# Reading the interface of a minibinder against F420H(2):quinone oxidoreductase

The target was F420H(2):quinone oxidoreductase from Burkholderiales.

Target sequence: MEDLNCIVYVSSAIRPLAVPELEALLVSARQFNDEVGVTGVLLYHDGTFFQYFEGPTEGVTQVYARIRASRSHHAIYELLNTKIKARLFPNWLMGASNVTSSLLLNLARAEWHASIQQVADLPEVPNEGLALLTSYWKSCGYGP

Starting binder: GLSVTMNEFKDSNGKPIAIVQVRLVDGDYYESYIFPFKVPDDASPEEKEKLKQYAKDYVESLQ

This is the structural model for those sequences.
Amino acid sequence: MEDLNCIVYVSSAIRPLAVPELEALLVSARQFNDEVGVTGVLLYHDGTFFQYFEGPTEGVTQVYARIRASRSHHAIYELLNTKIKARLFPNWLMGASNVTSSLLLNLARAEWHASIQQVADLPEVPNEGLALLTSYWKSCGYGP
Amino acid sequence: GLSVTMNEFKDSNGKPIAIVQVRLVDGDYYESYIFPFKVPDDASPEEKEKLKQYAKDYVESLQ
């Protein structure tokens, strides 16, 4: 039985991020999180980060320590930290607003939106963290 | 300057919550404060403004 955990948090960027900075963030997150078995979704809207991530508890702990140590954001508030039965995301996804000039970011957002649509077709939401994530994204004016 | 924003959404049980962010801009950088609030299902616009004002007042008191 795999010991899996998920975390949801909200935080503020220290300044508005431009497209190259968001691209670098996505690439860096994918590299490190893959090394420790962590996947999820990072949402960025109007200077605010809202993130869900999941994986083996040891990997989630390492990723969260890196997040808390990062100087790229502050005012971190944990919304959820709980065990889960199964993973939802095979890859690391990102939903960012105002990124029409980036193929990388647009593809990541399209995959995230496809994930929302798949959940909307289910009889019930299987995961507390996903419910928070999708509700927040809708509150920003996005979604299927 | 100073700005206040509010995002309203629902927790996993369908209960309304809000995130109020007070943001101070200093040159190219933000100084931000994030306040989570539980919000009554039928909260009036005036009740929501009080939450935003509370957060704003708190941050201003730190200056």

All structures and outcomes described here were predicted by computer, and none was measured in an experiment.

## The binder's first strand and the target helix

Trial 1 combined K10F/P36W. The backbone of binder Lys10 hydrogen-bonded to target Ser135, in a helix, while Pro36, on the binder's third strand, rested against target Tyr77. Predicted binding was reduced relative to the parent, meaning the best design so far. The variant could not be placed reliably on the target, so contacts offered no explanation, and neither change could be singled out. The starting design remained the parent.

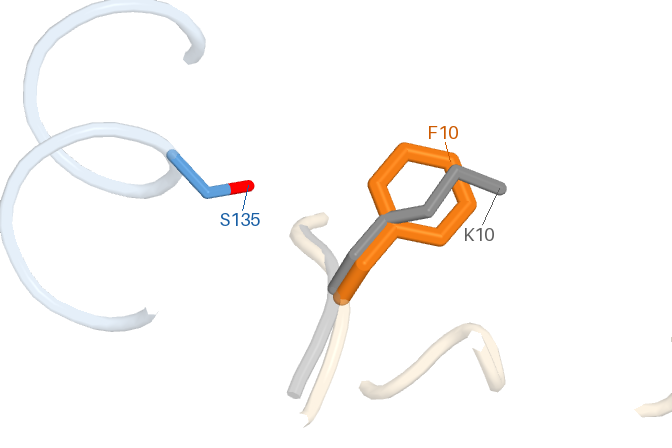
K10F beside target Ser135, with the old side chain in gray, the new one in orange and the target in blue. These views use one predicted model apiece and draw its polar contacts as dashes; the discussion ignores those that don't recur across predictions.

Trial 2 made F9Y, adding a hydroxyl to a binder ring that lay against target Phe50, Ser135 and Tyr136. The modelled interaction got weaker, and the change was dropped. No dependable pose emerged, but a hydroxyl may be costly to bury in such aromatic surroundings.

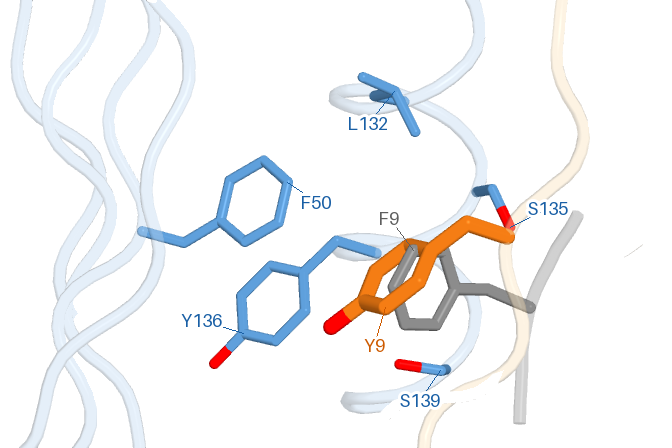
F9Y among target Phe50, Leu132, Ser135, Tyr136 and Ser139.

In trial 3, E8L/F9N replaced the same ring along with binder Glu8, which only grazed target Ser139. The predicted effect was strongly negative, and the pair was discarded. The binding geometry was uncertain. A small polar asparagine would plausibly suit the aromatic patch poorly, although E8L may have contributed too.

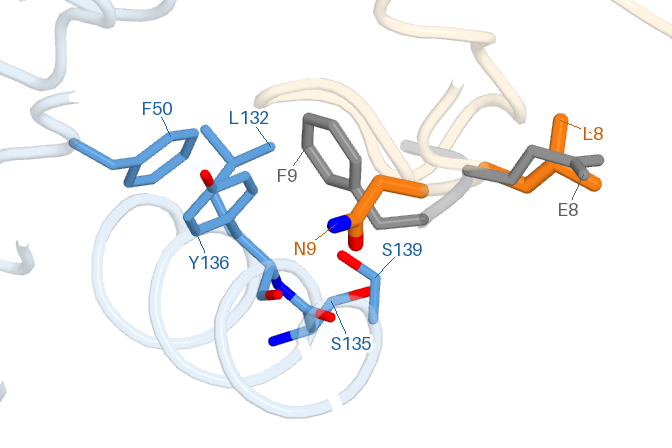
E8L/F9N laid onto the parent's pose, near target Phe50, Tyr136 and Ser139.

Trial 4 tried F9L, putting a branched aliphatic side chain in place of the ring facing target Phe50, Ser135 and Tyr136. Predicted binding was greatly improved, and this variant became the parent. Leu9 still touched target Phe50 and Tyr136, though not Ser135. Binder Gln21 also lost its hydrogen bond to target Ser12, and binder Ser32 its packing against target His74. Added contacts therefore did not explain the gain. Leucine probably fitted the space more comfortably while keeping it hydrophobic.

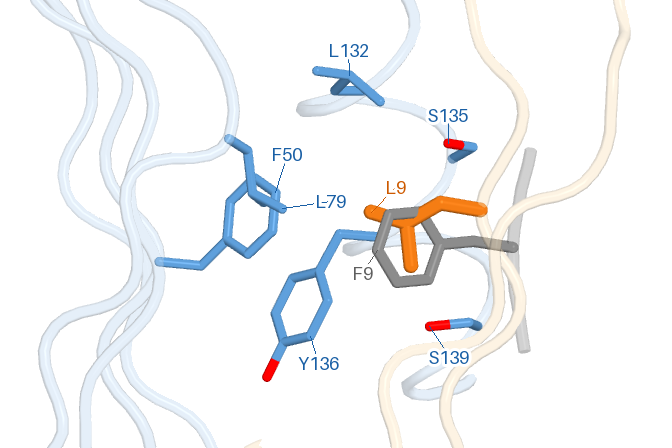
F9L with target Phe50, Leu79, Ser135 and Tyr136 among its neighbours.

## Along the binder's third strand

Trial 5, E31D, shortened an acidic binder residue that just brushed target His74. Predicted binding was essentially unchanged, so the parent stayed. Asp31 made the same glancing contact, suggesting that side-chain length mattered little here.

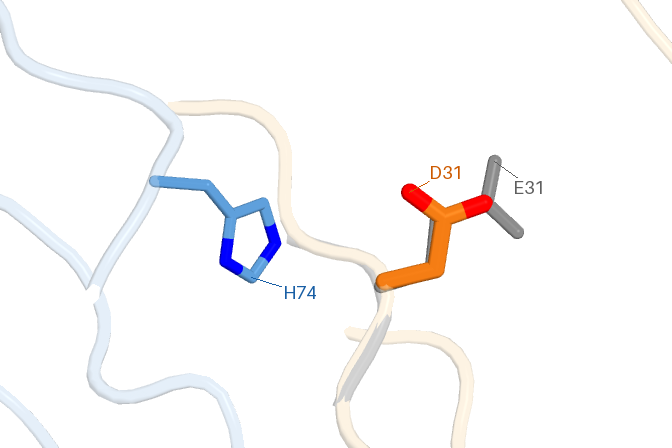
E31D next to target His74.

Trial 6 introduced S32H. Binder Ser32 hydrogen-bonded to target Ser12 through its side chain and to target His74 through its backbone. The modelled interaction became much weaker, and serine was retained. His32 formed hydrogen bonds with target Ser12 and the Gly47 backbone, pressing against those residues and Thr48. Binder Arg23 gained a salt bridge to target Asp46, and binder Ile34 traded target Ala75 for Ser12. However, target Ile14 lost its packing with binder Tyr29 and its backbone hydrogen bond with binder Tyr30. The bulkier residue seemed to have shifted the strand away from its original partners.

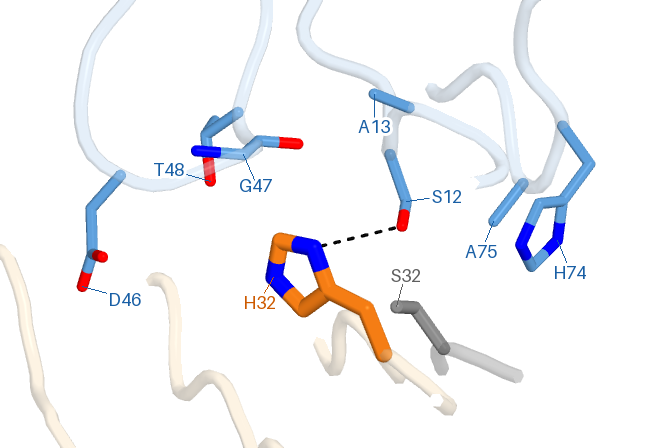
S32H surrounded by target residues including Ser12, Gly47, Thr48 and His74.

Trial 7 paired P36V/K38R. Binder Pro36 sat against target Tyr77, whereas Lys38 had no lasting contact with the target. The predicted effect was positive, and both changes joined F9L in the new parent. Val36 reached target Leu79 as well as Tyr77, binder Leu9 picked up target Ser135, and Arg38 still had no steady partner. Valine suits a strand better than proline and offers a branched nonpolar surface. That made it the likelier contributor, but neither change was tested alone.

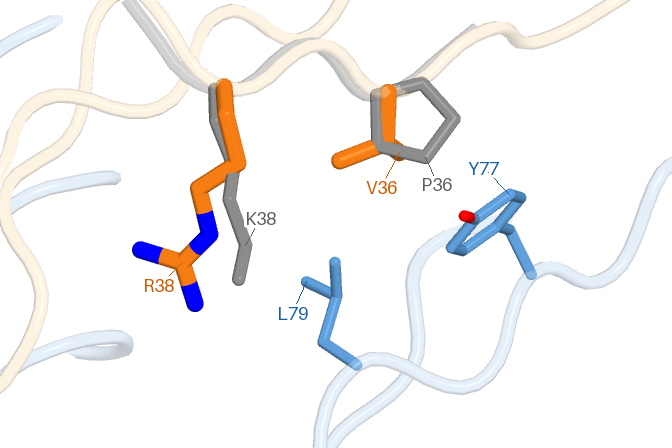
P36V/K38R with target Tyr77 and Leu79.

In trial 8, S32Q put a longer, flexible amide in place of the serine bonded to target Ser12 and His74. Predicted binding was sharply reduced, and the change was not kept. Gln32 hydrogen-bonded to target Ser12 and the Gly47 backbone, but no longer to His74. Binder Arg23 formed a salt bridge with target Asp46 while giving up a hydrogen bond that it made to target Thr48 in the parent. As with histidine, extra size apparently disturbed a closely fitted polar network.

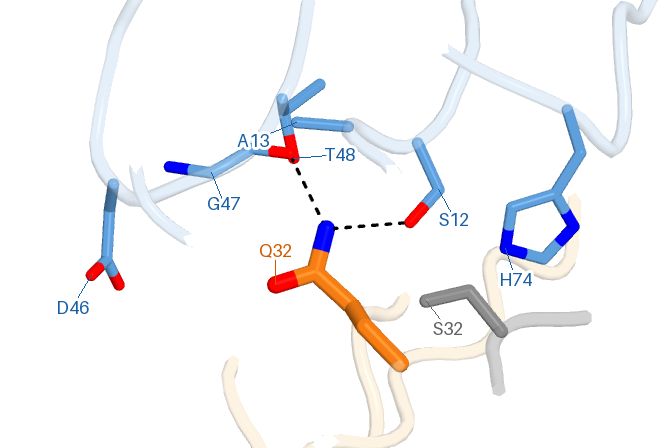
S32Q near target Ser12, Asp46, Gly47, Thr48 and His74.

## Contacts across the binder's sheet

Trial 9 made L9F/S32Q. Binder Leu9 touched target Phe50, Ser135 and Tyr136, and binder Ser32 bonded to target Ser12 and His74. The pair had a large negative predicted effect and was set aside. Phe9 additionally reached target Leu79, while Gln32 kept serine's partners and added bonds to the target backbone at Ala13 and Gly47. Arg23 again exchanged its bond to target Thr48 for the salt bridge. Packing was lost between binder Asn7 and target Tyr136, and between binder Tyr29 and target Ile14. S32Q alone had already been costly, leaving the share of L9F unclear.

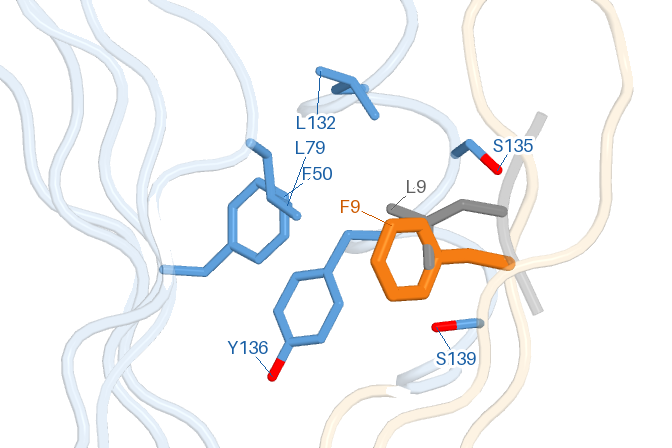
L9F amid target Phe50, Leu79, Leu132, Ser135, Tyr136 and Ser139.

Trial 10 tested N7D/Y29N. Binder Asn7 lay against target Tyr136 and Ser139 and hydrogen-bonded to the latter, while binder Tyr29 covered target Ile14 and Arg15. The modelled interaction weakened greatly, and the parent stood. The variant had no trustworthy pose. A new charge beside the target helix, the loss of aromatic packing on the target loop, or both could have been responsible.

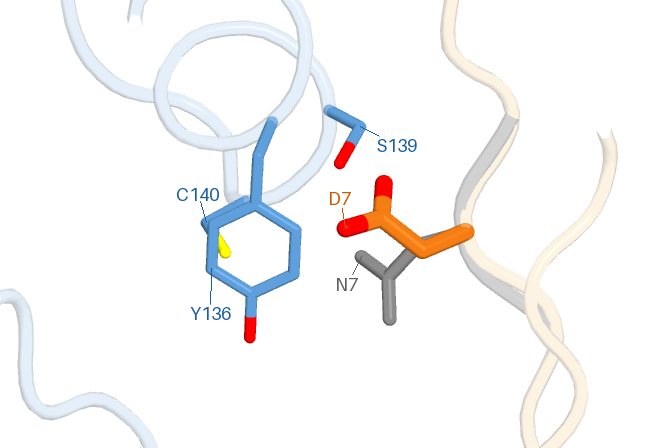
N7D superimposed on the parent's pose, beside target Tyr136, Ser139 and Cys140.

Trial 11 brought in R23H/E31Y. From the binder's second strand, Arg23 hydrogen-bonded to target Thr48 and the backbone of Asp46, while binder Glu31 skimmed target His74. Predicted binding was much reduced, and neither change was carried forward. No reliable complex was obtained. Histidine may have lacked arginine's reach, though a bulky tyrosine at position 31 could also have interfered.

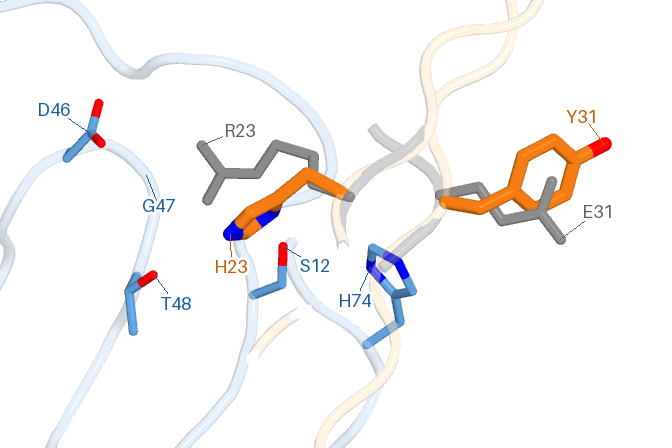
R23H/E31Y laid onto the parent's pose, with target Asp46, Thr48 and His74 among the residues drawn.

In trial 12, the changes were I34M/F35Y. Binder Ile34 nestled against target Val10, Ser11 and Ala75, and its neighbour Phe35 had no consistent target contact. The predicted effect was about neutral, and the parent was retained. Met34 extended its packing to target Ser12 and Tyr77, while Tyr35 found no steady partner. Binder Ile19 gained target Val10, and binder Leu9 swapped target Ser135 for Leu132. This patch seemed to accept a longer hydrophobic chain without rewarding it.

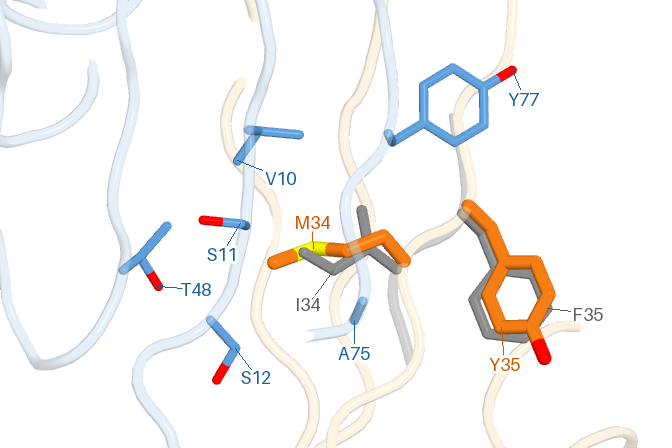
I34M/F35Y by target Val10, Ser11, Ser12, Thr48, Ala75 and Tyr77.

Trial 13 combined R23Y/Y30K. Binder Arg23 bonded to target Asp46 and Thr48. Binder Tyr30 paired its backbone with that of target Ile14 and lay along Ile14, Arg15 and Pro16. The modelled interaction got far weaker, and the variant was dropped. Its placement was unresolved, so the cause was uncertain, but it had lost both a long hydrogen-bond donor and a ring suited to covering the target loop.

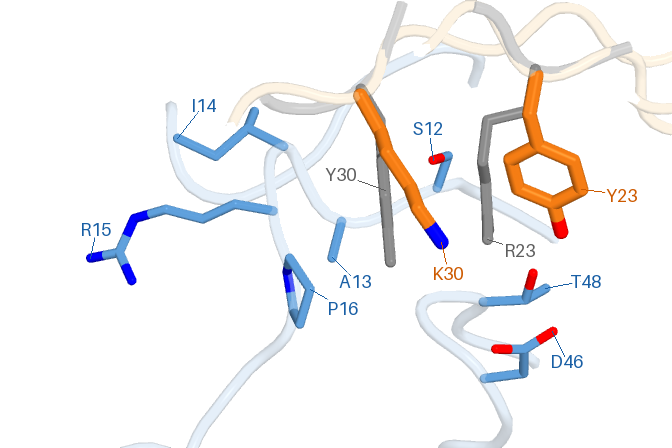
R23Y/Y30K overlaid on the parent's pose, near target Ile14, Arg15, Pro16, Asp46 and Thr48.

Trial 14 made I17M/I34M. Ile17, on the binder's second strand, scarcely reached target Leu132, and Ile34 touched target Val10, Ser11 and Ala75. Predicted binding was roughly unchanged, leaving the parent in place. Met17 made only faint contact with target Leu79 and Leu132. Met34 again added target Ser12 and Tyr77, and binder Ile19 again met target Val10. The cost of ordering flexible methionine may have offset the wider packing.

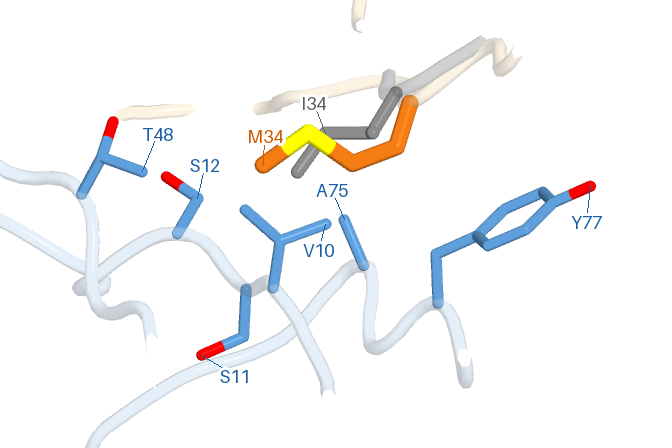
I34M against target residues including Val10, Ser12, Ala75 and Tyr77.

Trial 15 tried N7Q/S32D. Binder Asn7 engaged target Tyr136 and Ser139, and binder Ser32 bonded to target Ser12 and His74. A strongly negative predicted effect ruled the pair out. Gln7 kept the hydrogen bond to target Ser139 but no longer packed against it. Asp32 preserved serine's hydrogen bonds and pressed against the same partners, while binder Arg23 switched from target Thr48 to the Gly47 backbone. A carboxylate may have been hard to accommodate in that confined site, although N7Q could not be excluded as a cause.

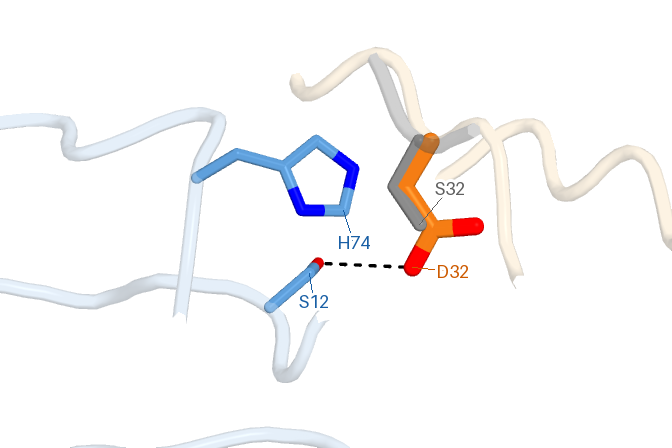
S32D with target Ser12 and His74.

## Side-chain shape on the first and third strands

Trial 16 made L9F alone, where binder leucine touched target Phe50, Ser135 and Tyr136. Predicted binding was greatly reduced, so leucine stayed. Phe9 kept those partners and added target Leu132. Binder Ile19 gained target Val10 and Tyr136, and binder Ser32 packed against target His74. The result mirrored trial 4, again suggesting that fit at position 9 mattered more than the extent of contact.

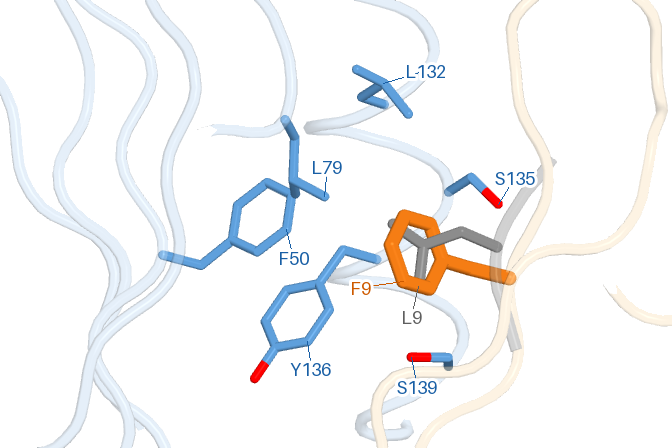
L9F facing target residues including Phe50, Leu132, Ser135 and Tyr136.

Trial 17 introduced S32L/V36I. Binder Ser32 hydrogen-bonded to target Ser12 and His74, and binder Val36 rested on target Tyr77 and Leu79. The modelled interaction was much weaker, and both changes were discarded. No convincing pose was found. Leucine is larger than serine and lacks its hydroxyl, making it the likelier cause given earlier results, but V36I was never isolated.

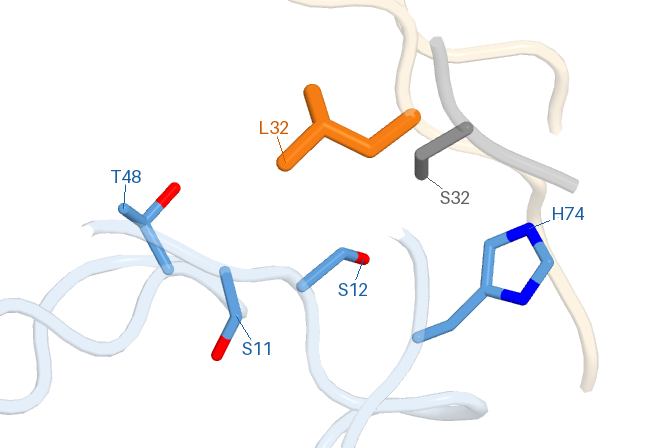
S32L near target Ser11, Ser12, Thr48 and His74.

In trial 18, L9M replaced the branched side chain touching target Phe50, Ser135 and Tyr136 with an unbranched one. The predicted effect was negative, and the parent was kept. Met9 held those contacts and reached target Leu132, as did the binder's own Ser12, while binder Ser32 gained packing on target His74. Hydrophobicity alone appeared insufficient, with leucine's compact shape probably the better match.

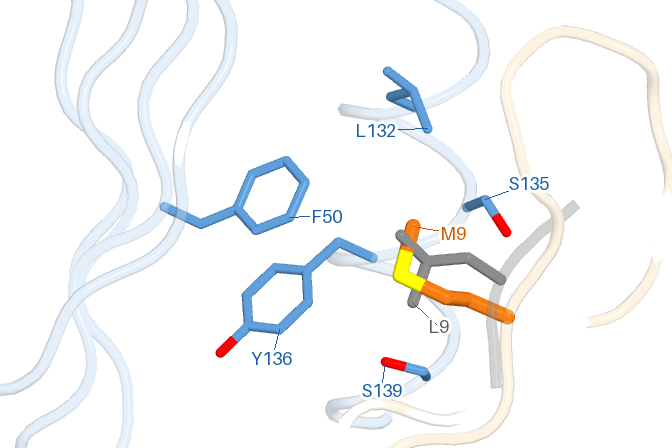
L9M among target Phe50, Leu132, Ser135, Tyr136 and Ser139.

## The interface as a whole

The best design came from trial 7 and carried F9L/P36V/K38R. Its predicted binding was greatly improved over the start, and its interface was modelled with confidence.

Final binder: GLSVTMNELKDSNGKPIAIVQVRLVDGDYYESYIFVFRVPDDASPEEKEKLKQYAKDYVESLQ

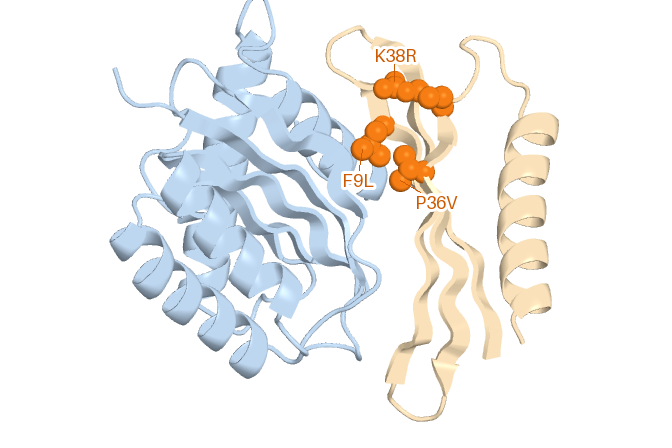
The whole final complex, with the target in pale blue, the binder in pale orange and side chains that differ from the start as orange spheres.

The predictions favored a compact, branched hydrophobic residue at binder position 9, facing target Phe50 and Tyr136. Leucine did better than methionine and far better than phenylalanine, while tyrosine fell below phenylalanine. At binder position 32 they favored a small serine bonded to target Ser12. Histidine and glutamine were strongly disfavored on their own, as were pairs containing aspartate or leucine there.

Nonpolar side chains suited the target's strands. Valine at binder position 36, introduced together with Arg38, covered target Tyr77 and Leu79, and either isoleucine or methionine served at position 34 over target Val10 and Ala75. Conservative changes at the peripheral binder positions 17, 31 and 35 appeared to make little difference.

On the weaker evidence of paired changes, the predictions also favored keeping binder Asn7 as a neutral amide by target Ser139, Arg23 as a long donor to target Asp46 and Thr48, and Tyr29 and Tyr30 as aromatic cover for the target loop from Ile14 to Pro16. Above all, they argued against adding bulk at positions 9 and 32, where larger residues repeatedly made new contacts while predicted binding fell.